# Designing a minibinder against a Virgisporangium flavin reductase

The chemical problem at this site is a mixed one: a largely helical surface of aliphatic and aromatic side chains, with acidic, basic and amide groups among them. A binder has to cover the nonpolar parts without burying polar groups that have no partner. The target is a flavin reductase from Virgisporangium, possibly a single domain of it, and the binder is an 88-residue minibinder.

Target sequence: MPEQAPPEHTPRRPDWICRDCQEPWPCPTRQAMLLDERRDQPVAVVLYLAGCYQEASTQLTDLGPDAVYDRMFGWLGARSK

Starting binder sequence: MSELDRAVEDTAELARHLGNPRLADQFERLARHLAALDGPAAHEVIRRYGSIVRTAVDQLDEFTDEDLEELGEIALEFVDIMREAARQ

All structures and binding effects here come from computation and still await experimental testing.

At the start, binder helix 2 lies against target Val43, Leu47, Ala50 and Gln54, while helix 4 runs from target Pro42 across Phe73 and Tyr53 to Asp66. Each variant is built on, and compared with, the working design, meaning the best one so far. Edits always refer to the binder.

## N20D+Q26M

Carrying N20D+Q26M, the binder is predicted to interact with the target more strongly than the starting design does. Loop residue Asn20 hydrogen-bonds to target Gln41, whereas Asp20 has no stable contact. In helix 2, Gln26 rests on target Leu47, and Met26 reaches Tyr48 as well. A flexible nonpolar chain plausibly suits these neighbours better than an amide, though the edits are not tested separately. Both enter the working design.

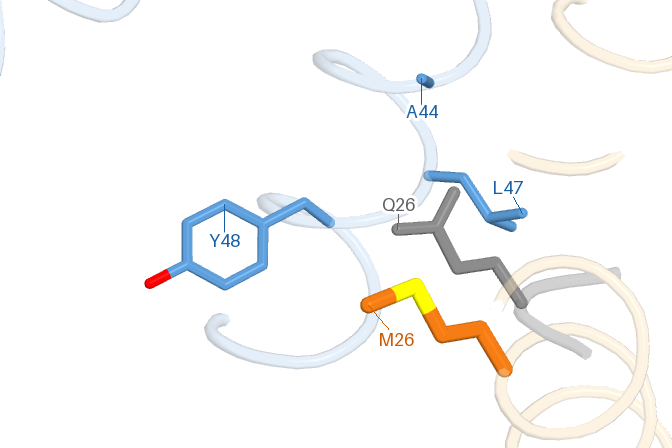
Q26M near target Ala44, Leu47 and Tyr48, with the old side chain gray, the new one orange and target residues blue. These views use one predicted model apiece and draw its polar contacts as dashes; the description keeps to bonds found in a majority of the models.

## F27I+L68M+E73D

The F27I+L68M+E73D variant looks, in the model, like a far worse binder than the working design. Ile27 loses the contact Phe27 makes with target Leu47. In helix 4, Met68 meets target Val43 just as Leu68 does, and neither Glu73 nor Asp73 engages the target. The binder shifts, giving up contacts with target Tyr48, Ala50 and Phe73. Losing the ring may contribute, as may aspartate's low helix propensity.

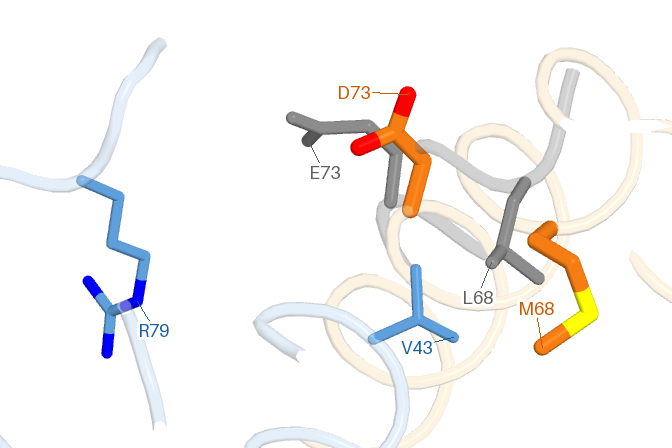
L68M and E73D, shown with target Val43 and Arg79.

## E73D+R83W

Introduce E73D+R83W and what you get is a steep decline in predicted binding. No reliable bound arrangement emerges. Arg83 in helix 4 normally lies along target Pro65 and Tyr69 and forms a salt bridge with Asp66, which a bulky, neutral tryptophan cannot do. That is a likely cost, but E73D recurs here and may share the blame.

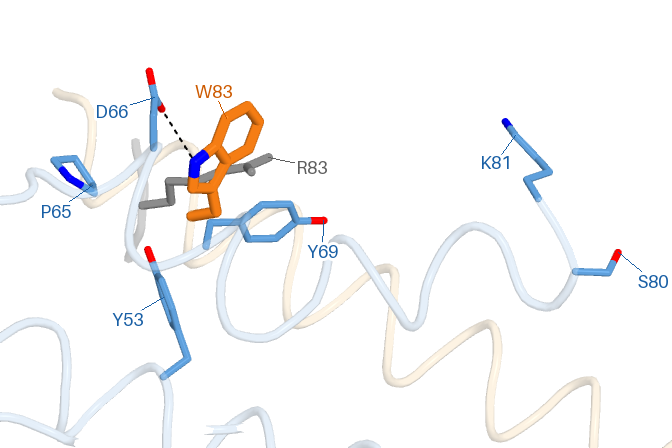
R83W among target Tyr53, Pro65, Asp66 and Tyr69.

## D80N

Introducing D80N is expected to lower binding to the target. Both Asp80 and Asn80 in helix 4 only graze target Tyr69, so the contacts do not explain why removing this charge hurts. Asp80 stays.

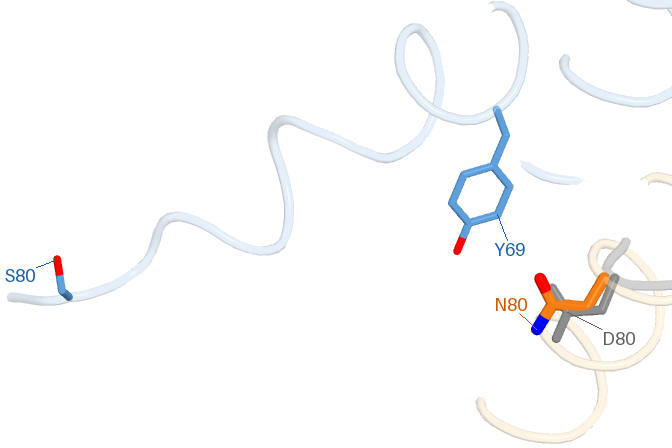
D80N beside target Tyr69 and Ser80.

## G72E

With G72E, the modelled interaction is stronger than that of the working design. Gly72 in helix 4 only skims target Val43 and Val46. Glu72 lays its methylenes against target Pro42 and Val46 and forms salt bridges with Arg38 and Arg79. Glutamate appears to suit both the nonpolar floor and the basic rim, and it generally favors a helix more than glycine does. The edit is carried forward.

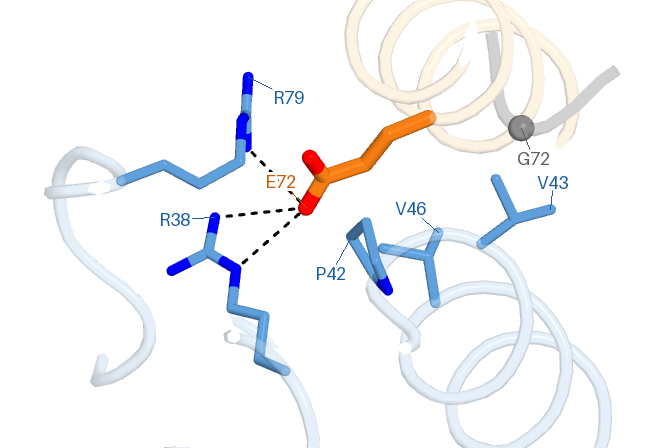
G72E with target Arg38, Pro42, Val43, Val46 and Arg79.

## E73R+L76F

The E73R+L76F variant comes out as a better predicted binder than the working design. Binder Leu76 in helix 4 touches target Val46 and Phe73; Phe76 keeps both and also reaches the target's own Leu76. Arg73, like the glutamate it replaces, has no lasting target contact. Fuller coverage of this hydrophobic patch is the visible explanation, although the charge reversal could matter too. Both edits are kept.

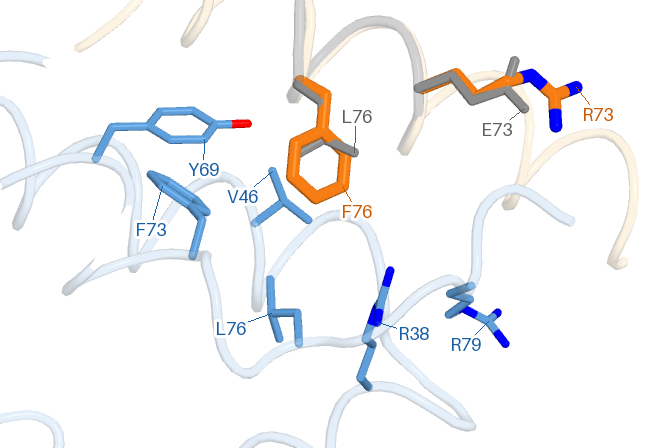
L76F and E73R near target Arg38, Val46, Phe73, Leu76 and Arg79.

## M26I+E72G

Make M26I+E72G and the computed result is a large drop in binding. Met26 spans target Ala44, Leu47 and Tyr48, while the shorter, branched Ile26 reaches only Leu47. Gly72 surrenders the salt bridge to target Arg38 and the packing against Pro42 and Val46. Since G72E helps on its own, reversing it probably explains part of the drop; the share due to Ile26 is unknown.

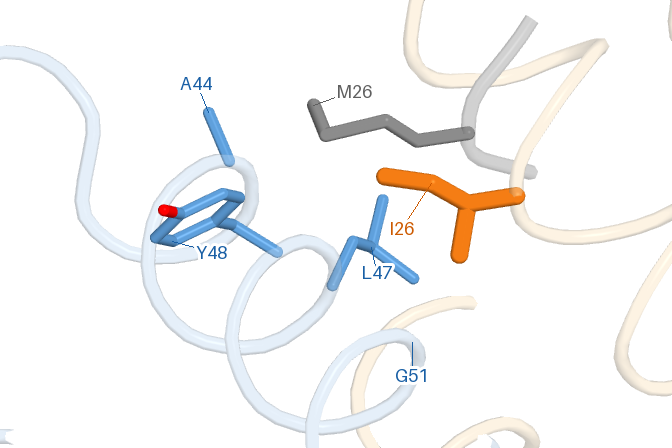
M26I with target Ala44, Leu47, Tyr48 and Gly51.

## L68A+M82I

Introducing L68A+M82I should, by prediction, weaken binding. Both positions are in helix 4. Leu68 covers target Pro42 and Val43, whereas Ala68 just brushes Val43. Ile82 retains Met82's contacts with target Tyr53 and Gln54 but misses Ala50. Each edit thins the nonpolar packing, so either could be responsible.

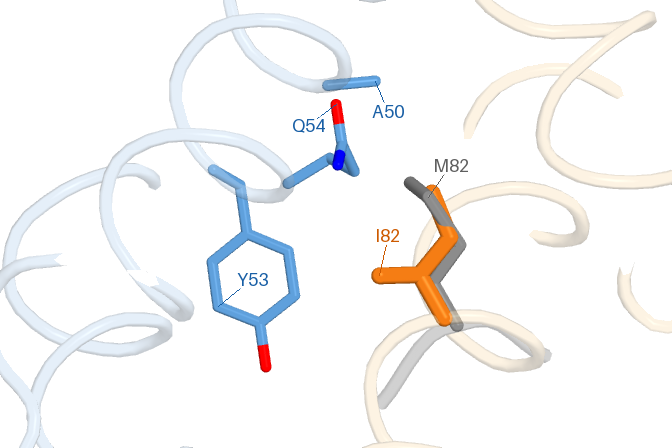
M82I against target Ala50, Tyr53 and Gln54.

## F78H+M82Q+R87E

Carrying F78H+M82Q+R87E, the binder has a much weaker predicted interaction than the working design. The model cannot place it with confidence. Along helix 4, polar side chains replace Phe78, which sits on target Leu47, and Met82, which covers Ala50 and Tyr53. Glu87 puts an acid where Arg87 pairs with target Asp66. All are plausible liabilities, and this variant cannot separate them.

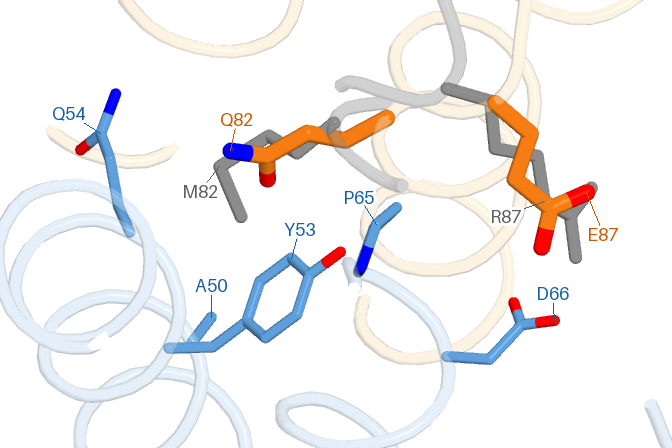
M82Q and R87E with target Ala50, Tyr53, Gln54, Pro65 and Asp66.

## M82L

The M82L variant is modelled as neither a better nor a worse binder than the working design. Leu82 meets target Ala50, Tyr53 and Gln54 just as Met82 does, suggesting that either nonpolar side chain fills this spot adequately. The working design keeps Met82.

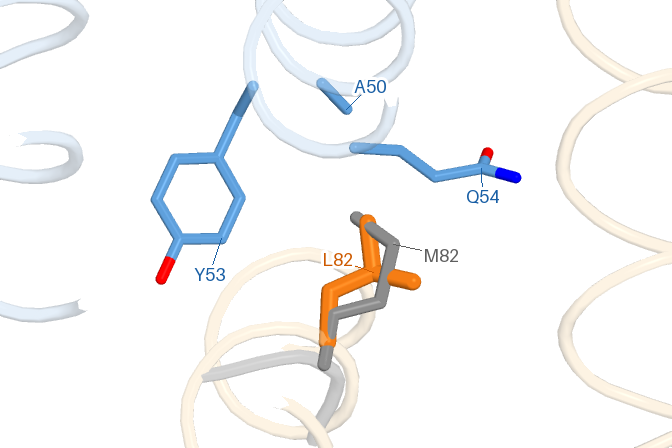
M82L against target Ala50, Tyr53 and Gln54.

## R22Y+R87I

Introduce R22Y+R87I and predicted binding falls sharply. Arg22 in helix 2 forms a salt bridge with target Glu37 and a hydrogen bond to Gln41; Tyr22 makes neither. Ile87 touches target Pro65 but cannot pair with Asp66. Losing charge pairs at opposite ends of the interface is the likely cause, with some packing on target Pro42, Val43 and Ala44 also gone.

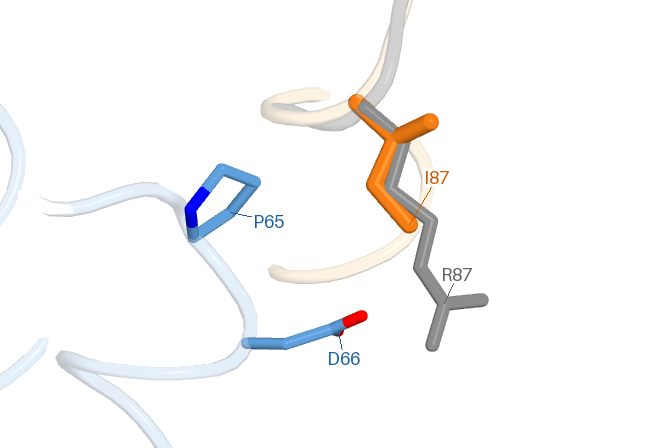
R87I near target Pro65 and Asp66.

## H33S+R87L

Introducing H33S+R87L is expected to reduce binding greatly. In helix 2, Ser33 preserves His33's hydrogen bond to target Gln54 but lacks the ring that rests against it. Leu87 trades the salt bridge with target Asp66 for contact with Pro65. Again a nonpolar contact seems a poor exchange for the charge pair, though Ser33 may also cost something.

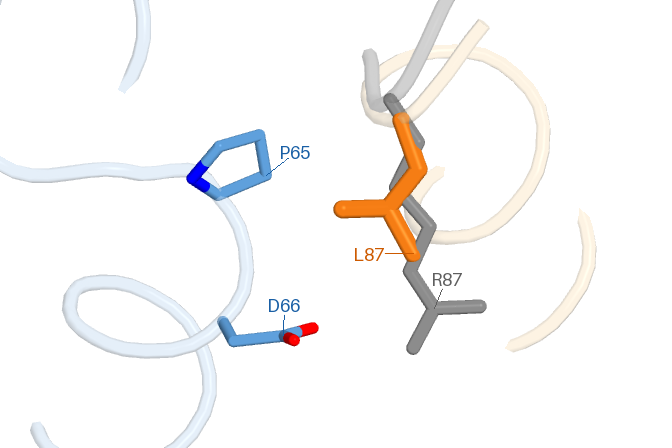
R87L near target Pro65 and Asp66.

## L23I+F27I

With L23I+F27I, the computed interaction is far weaker than that of the working design. Leu23 in helix 2 covers target Val43 and Ala44, and Ile23 keeps only Ala44. Ile27 actually sits more firmly on target Leu47 than Phe27 now does, yet binder Arg22, Met26 and Leu68 all lose contacts. These β-branched residues may unsettle helix 2, which would make shape important as well as hydrophobicity.

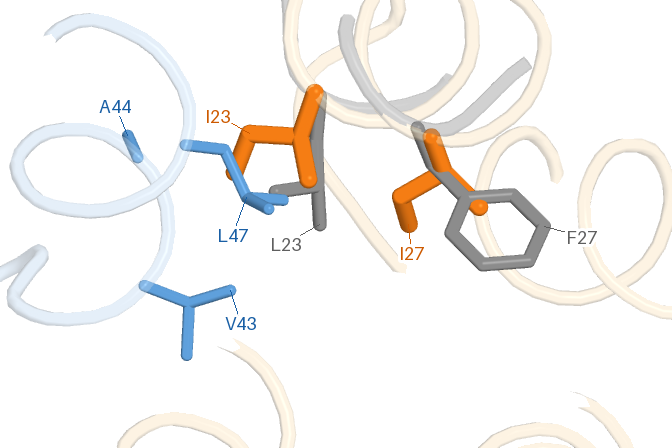
L23I and F27I with target Val43, Ala44 and Leu47.

## L23Q+M82K+R83F

The L23Q+M82K+R83F variant looks like a much poorer binder in the prediction. Gln23 leaves target Val43 and Ala44 and merely grazes Asp40. Lys82 comes off target Ala50 and Tyr53, keeping only slight contact with Gln54. Phe83 turns to target Tyr53 and Gln54, abandoning Tyr69 and the salt bridge to Asp66. The whole binder moves, perhaps because polar groups now occupy nonpolar positions and a ring replaces a paired charge.

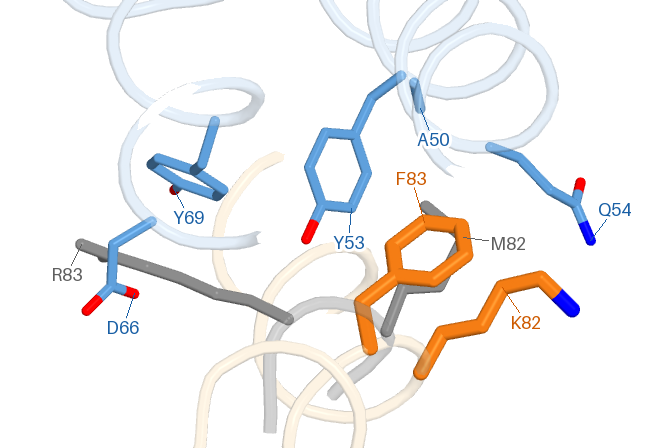
R83F and M82K with target Ala50, Tyr53, Gln54, Asp66 and Tyr69.

## L23G+R87Y

Make L23G+R87Y and what follows is a large loss of modelled binding. Gly23 has no side chain to cover target Val43 and scarcely meets Ala44 and Leu47. Tyr87 rests on target Pro65 and hydrogen-bonds to Asp66, but without a positive charge. The vacated space, a more flexible helix and the missing salt bridge could each contribute.

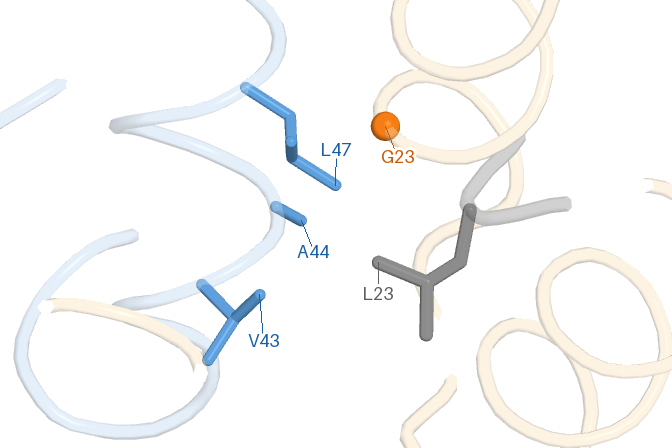
L23G facing target Val43, Ala44 and Leu47.

## Y49F+I52V+M82L

Introducing Y49F+I52V+M82L is predicted to raise binding. In helix 3, Tyr49 has no stable target contact, whereas Phe49, lacking the hydroxyl, settles against target Val43. Neither Ile52 nor Val52 engages the target, and Leu82 reproduces Met82's contacts. Binder Phe27 and Leu71 also gain packing on target Leu47 and Val43, respectively. Because M82L alone makes little difference, the gain probably involves one or both helix 3 edits. All three join the working design.

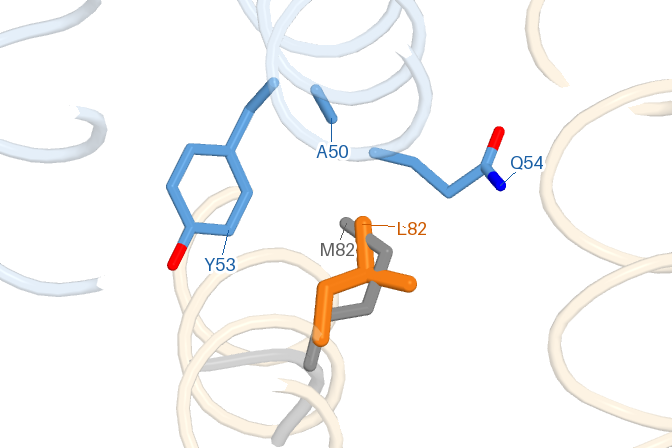
M82L with target Ala50, Tyr53 and Gln54.

## I46R

Carrying I46R, the binder is expected to interact far more weakly than the working design. Neither Ile46 nor Arg46 in helix 3 has a persistent target contact, so the effect appears indirect. Binder Asp20, Arg22 and Leu23 lose contacts with target Gln41, Glu37 and Val43, respectively. A long, charged side chain may disturb the internal packing that positions helix 2.

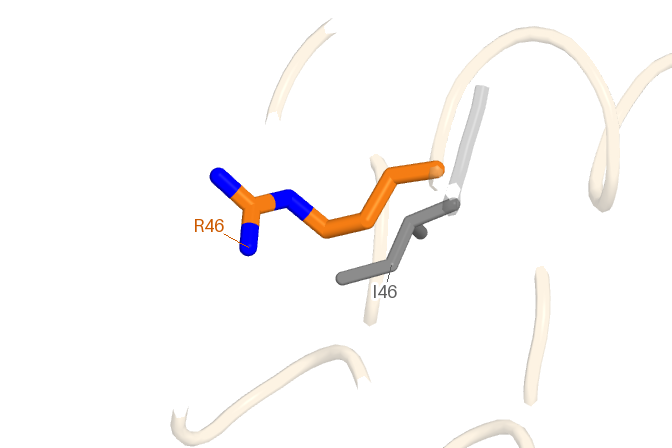
I46R, with the old binder laid onto the new pose and no target residue close enough to be drawn.

## H33R+D65E+R87E

The H33R+D65E+R87E variant is modelled as a worse binder than the working design. Arg33 keeps His33's packing on target Gln54 and adds a hydrogen bond. Asp65 in helix 4 pairs with target Arg79 and Lys81, but Glu65 holds only Arg79, and binder Glu69 loses its own bridge to that arginine. Glu87 replaces attraction to target Asp66 with like charges close together. The poorer electrostatics apparently outweigh the new hydrogen bond.

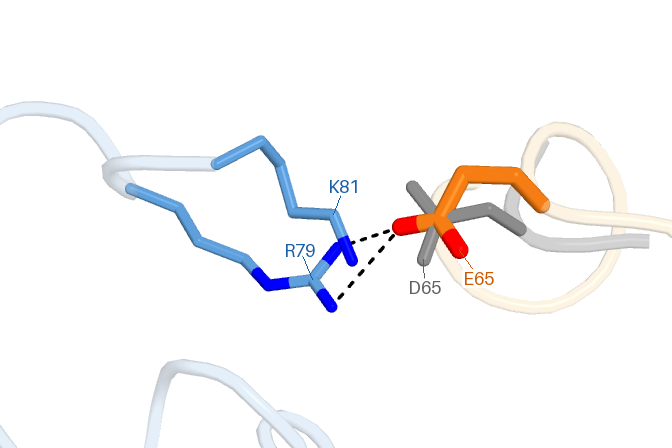
D65E with target Arg79 and Lys81.

## The resulting design

The best design overall carries N20D+Q26M+Y49F+I52V+G72E+E73R+L76F+M82L. It is predicted to bind far better than the starting design, and its interface is modelled with confidence.

Final binder sequence: MSELDRAVEDTAELARHLGDPRLADMFERLARHLAALDGPAAHEVIRRFGSVVRTAVDQLDEFTDEDLEELERIAFEFVDILREAARQ

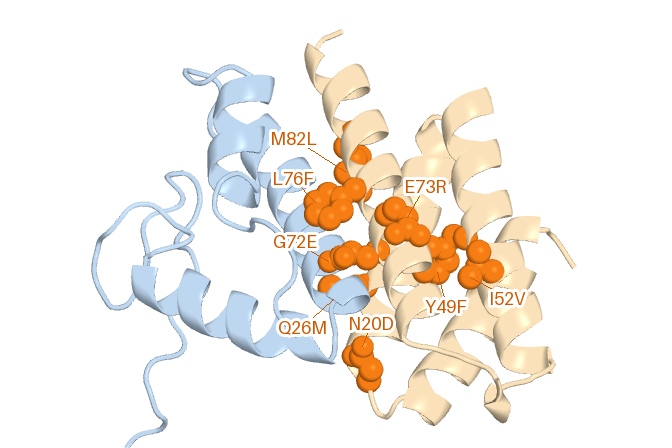
The whole final complex, with the target pale blue, the binder pale orange and side chains that differ from the start as orange spheres.

## What this target wants from a binder

The predictions favor a nonpolar centre with well-fitted side chains. Binder Leu23, Phe49, Leu68 and Leu71 gather around target Val43, while Met26, Phe27 and Phe78 cover Leu47. Binder Phe76 spans target Val46, Phe73 and Leu76, next to binder Val79. Either leucine or methionine serves at binder position 82, over target Ala50 and Tyr53, and binder His33 rests on target Gln54.

Around that centre, they favor complementary charges. Binder Glu72, the clearest gain from a single edit, pairs with target Arg38 while covering Pro42 and Val46. Binder Asp65 and Glu69 face the target's basic Arg79 and Lys81 region. Binder Arg22 pairs with target Glu37, and Arg83 and Arg87 with target Asp66.

The predictions argue against replacing those arginines with neutral or acidic residues, shrinking Leu23 or Leu68, putting polar groups at binder positions 23, 78 or 82, and using isoleucine at 23, 26, 27 or 82. These cautions rest on combined edits, so each individual effect is uncertain. The single edits I46R and D80N add that residues with little or no target contact can still matter to predicted binding.